Shaping a nanobody against a STAS domain protein

Our target is a STAS domain-containing protein from Desulfobacteraceae, or possibly one domain of it: MEIIQENTKGVEIFSVKGSLDSNTSTEFETRIYAALESGQRKLILNLEDLEYISSAGIRVMLKTTKDLKRMEGTVVLCALQDYVKEVFDIAGFDGYLNIEKSLEEAMVKI

Our starting binder is a nanobody of 113 residues: QVQLVESGGGLVQPGRSLRLSCAASGYTISEHVMAWYRQAPGKQRELVASILDDAYTNYADSVKGRFTISRDNGKNTVYLQMNSLKPEDTAVYYCNVPQPNYWGQGTQVTVSS

The predicted pose of the binder on its target:
């Protein structure tokens, strides 16, 4: 797993490459919450290069969405590959998550 | 090798209950979305319920309030409690792991007077 973090106009963008399994999801969560501790409240998760996600990775995204909503912030997921999106559709997670097709659309919505 | 084995199906009268079990082997279910599907004769297979964990479940509208999906990670098993069964619930019920898309062999449920 590789995570590239950047800030653009007050938006913290996490670009995730590879797999979010039980081990790598812990690292991902740590980086997200470090950004929240530093005061970031507008996050984009760019998942264009994400190849696999476990239940642990999904739980991090659900928890982050819920926690940011309580903090009057937001997180937007974008660019999901088709087979990752299929799991989200089966589980009905589109009712819990903010998902856009591209980074550009996520930047407009955030 | 991954195996998903469904059990608990049978013939029951309308209004009765059944509990289906899906035992997994060669695969640890605790970190994965699990689902139940059903397929009636001549119809497409349809999602019945899915579970990530106790806080995140999803149900088809036709079964909401009557069916409950649950899991016991210690037994590596997923359950479907089916209450107030109706003739339209008659189908083969399949346990599924959406990723990497494993299916069980199915268990027949028949609801008839």
């Amino acid at each position: 797993m590789e995570i590239i973090q950047e800030n653009t106009k007050g938006v913290e963008i996490f670009s995730v490459k590879g797999s979010l399994d039980s081990n790598t999801s812990t690292e991902f969560e740590t980086r997200i919450y470090a950004a929240l501790e530093s005061g970031q409240r507008k996050l984009i998760l760019n998942l264009e290069d994400l190849e696999y996600i476990s239940s642990a990775g999904i739980r991090v995204m659900l928890k982050t969405t819920k926690d940011l909503k309580r903090m009057e912030g937001t997180v937007v997921l974008c660019a999901l590959q088709d087979y990752v999106k299929e799991v989200f559709d089966i589980a009905g997670f589109d009712g819990y998550l903010n998902i856009e097709k591209s980074l550009e659309e996520a930047m407009v919505k955030i | 090798q991954v195996q998903l084995v469904e059990s608990g199906g049978g013939l029951v009268q309308p209004g009765r209950s059944l509990r289906l079990s899906c035992a997994a082997s060669g695969y640890t279910i605790s970190e994965h979305v699990m689902a139940w599907y059903r397929q009636a004769p001549g119809k497409q297979r349809e999602l019945v319920a899915s579970i990530l964990d106790d806080a995140y479940t999803n149900y088809a509208d036709s079964v909401k309030g009557r069916f409950t999906i649950s899991r016991d990670n210690g037994k590596n098993t997923v359950y479907l409690q089916m209450n107030s069964l109706k003739p339209e619930d008659t189908a083969v019920y399949y346990c599924n792991v959406p990723q990497p898309n494993y299916w069980g062999q199915g268990t027949q449920v028949t609801v008839s007077s």

The site is largely helical. The target offers hydrophobic side chains, including I58, L62, V87, I90 and F93, along with the charged R59 and E86. At the start, the nanobody's CDR1 hydrogen-bonds to target S55, its CDR2 lies against R59, L62 and F93, and its CDR3 meets Y83, V87 and I90. Numbering runs sequentially along each chain and follows no antibody scheme. Nothing here has been measured: structures and effects on binding are all model predictions.

1. We begin with L52V/P98A/N101I, which ranks better than the start and becomes the running best. In CDR2, the smaller V52 keeps the leucine's partners, target S55, R59 and F93, and adds I58. In CDR3, A98 touches target V87 where proline touched I90, and I101 rests on target E86 and I90 where asparagine had no lasting contact. The hydrophobic surfaces may now fit more closely, but this candidate cannot tell us which replacement matters.

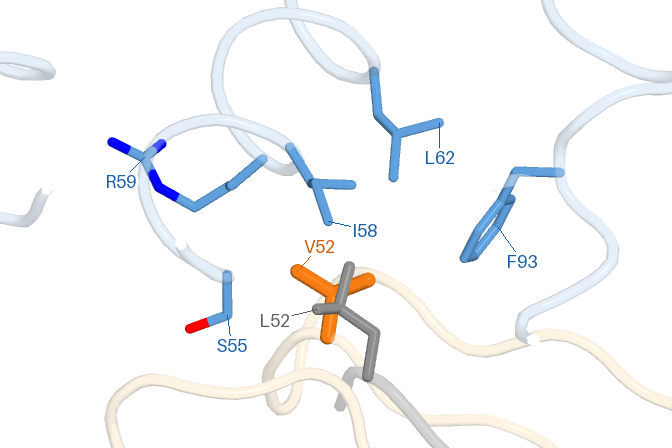
L52V with target S55, I58, R59, L62 and F93, showing the old side chain in gray, the new one in orange and target residues in blue. Dashes in these pictures mark polar contacts in a single prediction; the text follows the consensus of the predictions, so the two can differ.

2. I29L, in CDR1, ranks about level with the running best and is not kept. Neither isomer makes a sustained contact with the target, so moving the branch point presumably matters little to the interface.

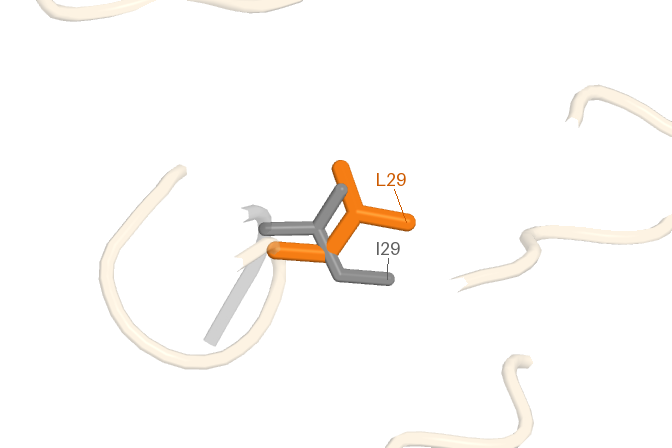
I29L, with no target residue near enough to draw.

3. Y56F, in CDR2, leaves the ranking essentially unchanged, and tyrosine stays. Either ring lies against target R59, L62 and K63, which suggests that the hydroxyl contributes little.

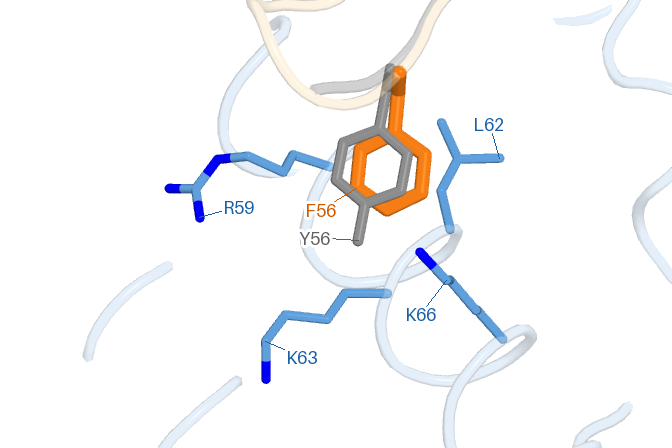
Y56F beside target R59, L62, K63 and K66.

4. With T57I, also in CDR2, the calculation shows no real preference, so we keep threonine. Both side chains only graze target F93. A hydrogen bond appears between binder H32 and target Y52, without lifting the rank.

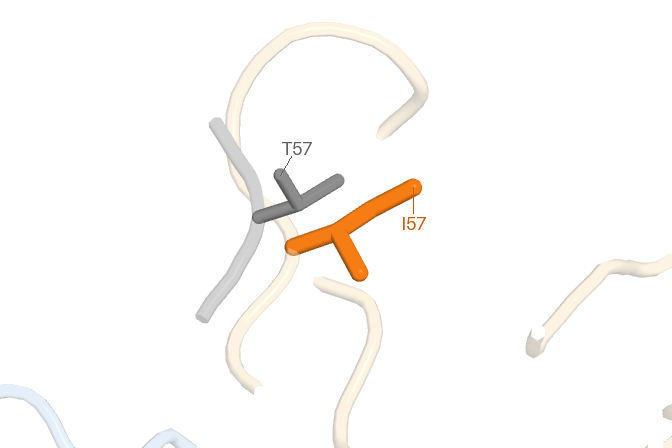
T57I, with no target residue within drawing distance.

5. N58F is favored by the calculation and is carried forward. This CDR2 asparagine hydrogen-bonds to the backbone of target A91 and G92. Phenylalanine gives up those bonds and settles against target L62, F93 and Y96, while binder V52 also reaches L62. Hydrogen bonds at an interface must compete with water, whereas covering a nonpolar patch releases water, and that is a likely reason why the ring does better here.

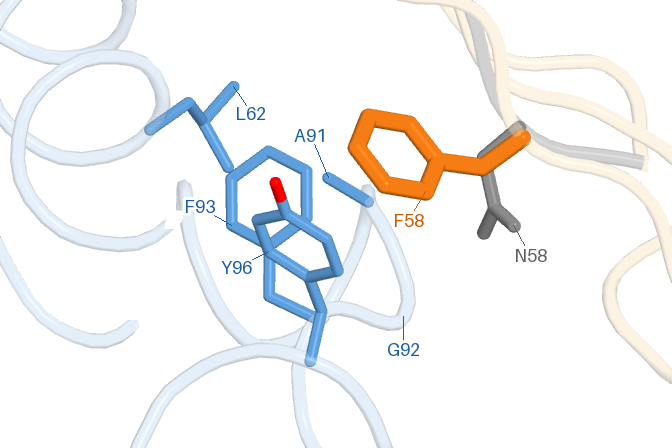
N58F among target L62, A91, G92, F93 and Y96.

6. H32F, in CDR1, ranks worse and is dropped. Histidine sits against target Y52, but phenylalanine only brushes Y52 and S55. Contacts shift elsewhere too: binder V33 trades target V87 for F93, and binder V52 loses target R59. The smaller, polar ring seems to seat this loop better.

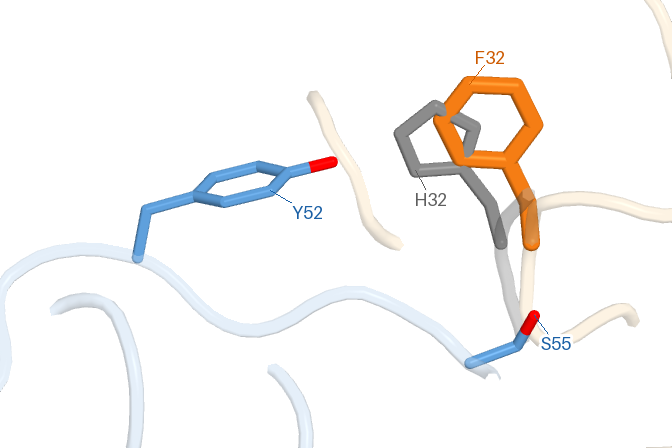
H32F next to target Y52 and S55.

7. S30V/D54E/Y56F comes out about even, leaving the running best as it is. Binder position 30 loses its backbone hydrogen bond to target S55, while binder E31 gains a bond to target S22, perhaps in compensation. In CDR2, neither acid at position 54 engages the target, and the ring at 56 keeps its partners.

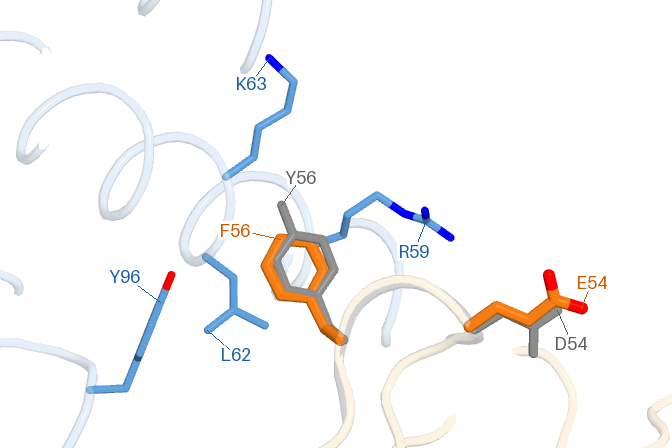
Y56F and D54E, with target R59, L62, K63 and Y96.

8. V33I/D53L/Q99Y ranks far worse and is set aside. Binder D53 forms a salt bridge with target R59, and leucine can touch that arginine but cannot pair with its charge. Tyrosine at binder position 99 retains contact with target Y52, Y83 and V87 but loses glutamine's hydrogen bond to the backbone of target I53. The bulkier I33 moves from target V87 toward A91 and F93, and binder V52 loses target S55 and I58. Lost polar pairings and crowding are both plausible causes, though we cannot apportion the blame.

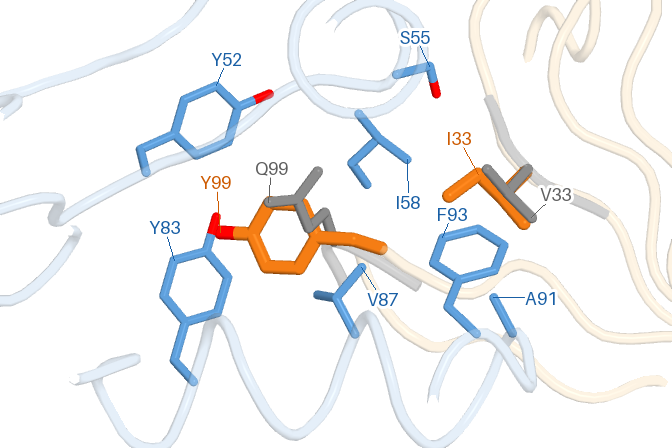
Q99Y and V33I, with the old binder overlaid on the new pose, near target Y52, S55, I58, Y83, V87, A91 and F93.

9. I101N, which restores the starting residue in CDR3, is disfavored by the calculation, so isoleucine remains. Isoleucine leans on target E86; asparagine hydrogen-bonds to it and touches I90, while binder A98 loses its own contact with E86. Those contacts alone do not clearly explain the result. Still, this reversal isolates one replacement from our first candidate and supports a contribution from I101.

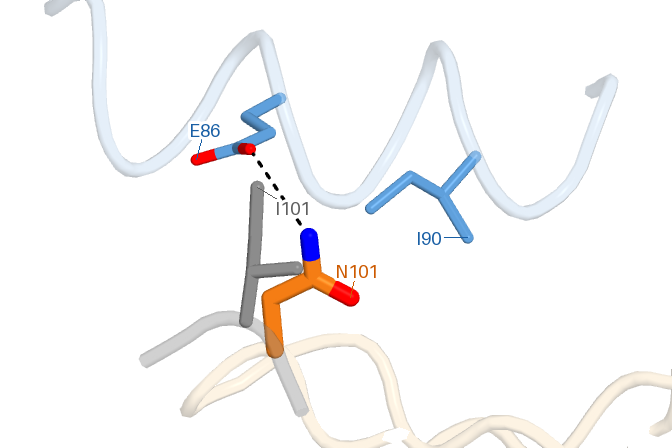
I101N beside target E86 and I90.

10. Y56F, now alone in the design carrying F58, ranks about the same and is not adopted. The ring keeps target R59, L62 and K63 and adds K66, to no evident benefit.

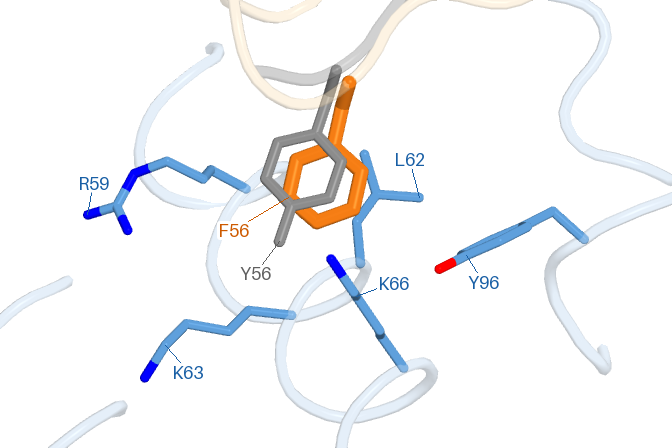
Y56F with target R59, L62, K63, K66 and Y96.

11. A55E, in CDR2, ranks better and joins the running best. Alanine scarcely reaches target R59, whereas the longer, negatively charged glutamate forms a salt bridge with it. Binder D53 already pairs with this arginine, whose broad guanidinium group can accommodate more than one carboxylate. The added charge pairing is the likely source of the gain.

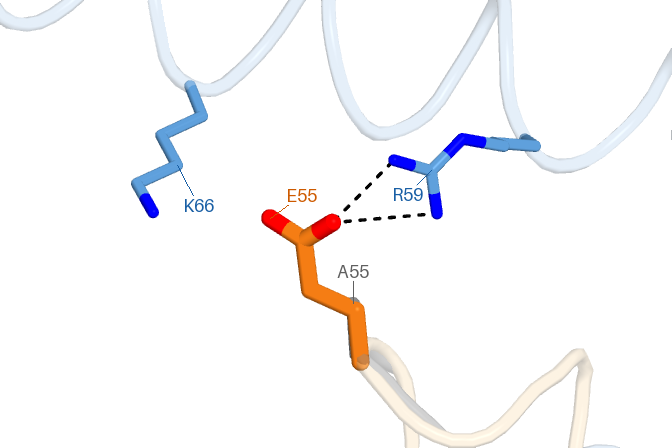
A55E near target R59 and K66.

12. Y56F, this time next to E55, makes no appreciable difference to the rank, and we retain tyrosine. Beyond target R59 and L62, phenylalanine reaches K63, K66 and Y96, and binder E55 gains a salt bridge to K66. However, binder H32 leaves target Y52, and binder Q99 loses a backbone hydrogen bond to target Y83. The gains and losses may cancel.

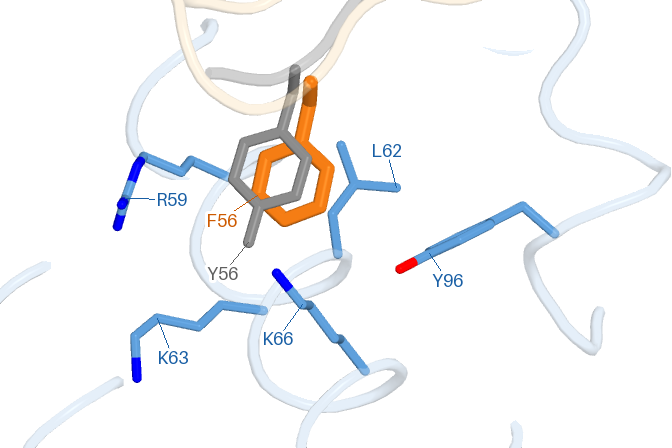
Y56F alongside target R59, L62, K63, K66 and Y96.

13. V97I, in CDR3, is disfavored and goes no further. Valine makes glancing contact with target I90, and isoleucine has no steady partner. Meanwhile binder H32 loses target Y52, and binder V33 loses target I58 and V87. We can infer that the extra bulk acts indirectly, perhaps by nudging CDR1 out of place.

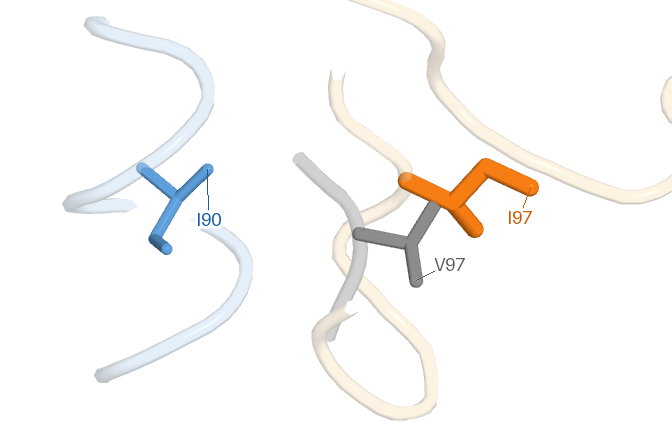
V97I with target I90.

14. D54E, in CDR2, is neutral in the calculation, so aspartate stays. Neither side chain holds a contact with the target. An acid in this loop apparently needs a partner within reach, and the extra length does not supply one.

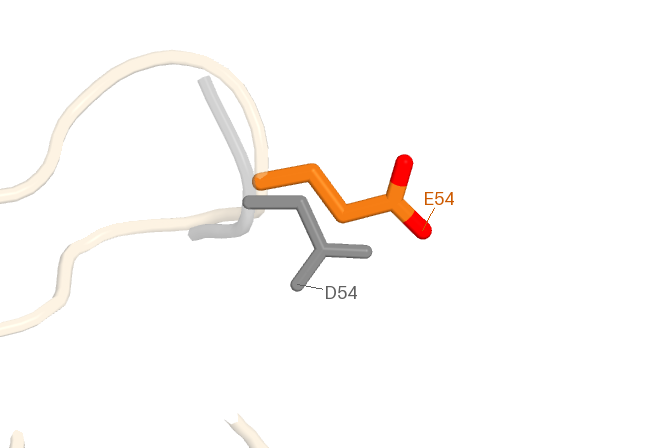
D54E, with no target residue close enough to show.

15. H32F/V52L/P100L ranks worse, and the running best stands. Binder F32 makes a backbone hydrogen bond to target S55 but gives up histidine's contact with Y52. Binder L52 lacks valine's contact with target L62, and L100 loses proline's light touch on target Y83 and E86. Binder V33 also shifts from target I58 and V87 to A91 and F93. H32F is disfavored alone and may contribute here, but the other replacements are not separated from it.

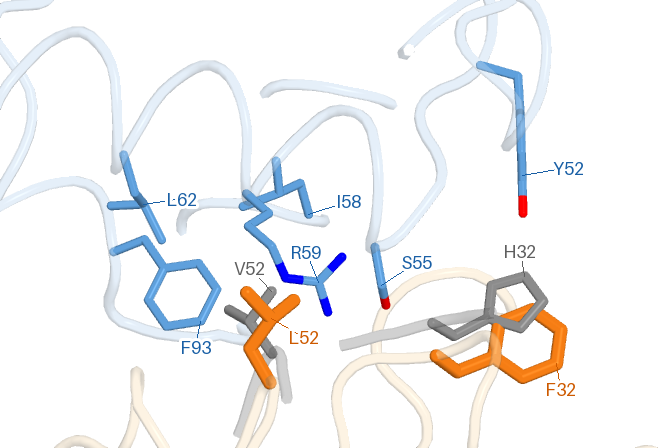
V52L and H32F among target Y52, S55, I58, R59, L62 and F93.

16. H32F/S50Q/F58L is strongly disfavored by the calculation and is discarded. In the running best, H32 rests on target Y52, S50 hydrogen-bonds to the backbone of target A91, and F58 covers target L62, F93 and Y96. With all three replaced, the model cannot place the nanobody reliably, so we have no new contacts to interpret. Disturbing several footholds at once may simply be too much.

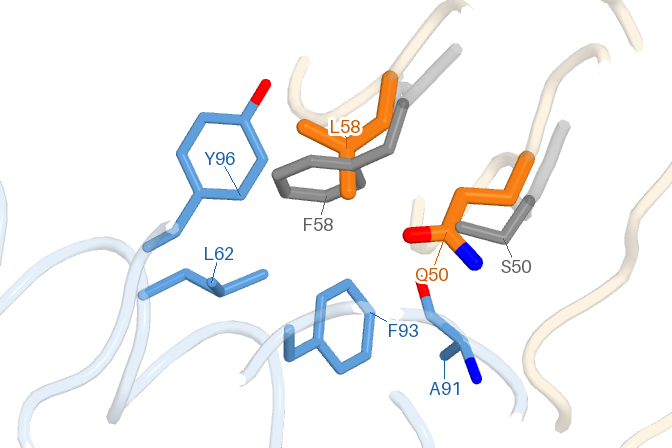
F58L and S50Q, with target L62, A91, F93 and Y96.

The best design overall is candidate 11, carrying L52V/A55E/N58F/P98A/N101I. It ranks far better than the start, and its interface is predicted with confidence. Here is its sequence: QVQLVESGGGLVQPGRSLRLSCAASGYTISEHVMAWYRQAPGKQRELVASIVDDEYTFYADSVKGRFTISRDNGKNTVYLQMNSLKPEDTAVYYCNVAQPIYWGQGTQVTVSS

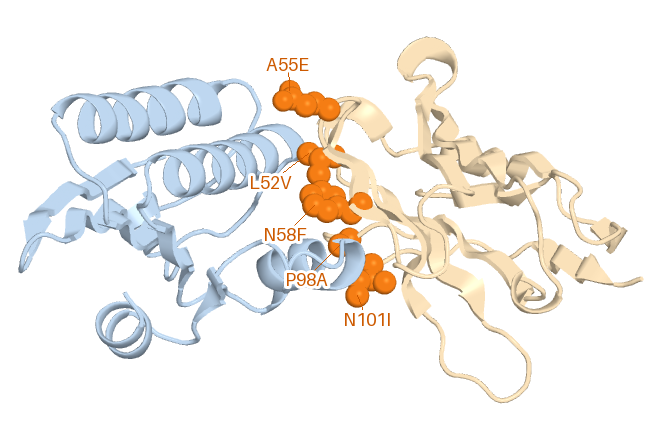
The whole final complex, with the target in pale blue, the binder in pale orange and the side chains that differ from the start as orange spheres.

So what does this target want from a binder? In CDR2, the predictions favor phenylalanine at position 58, against target L62, F93 and Y96, and glutamate at 55, facing target R59 alongside binder D53. In CDR3, they favor the hydrophobic isoleucine over asparagine at 101. Each of these three preferences rests on a single replacement. The binder's compact V33, S50, V52 and A98 also carry the modelled interface, as does Q99 with its bond to the target backbone, but they and D53 are only ever changed in combination. Binder position 56 accepts tyrosine or phenylalanine, and the replacements tried at 29, 54 and 57 make little difference.

The predictions argue against phenylalanine for binder H32, against extra bulk at V97, and against combinations that enlarge small interface residues while removing polar pairings. They favor a binder that covers the hydrophobic patch, meets target R59 with negative charge and leaves CDR1 seated against target Y52, S55 and I58.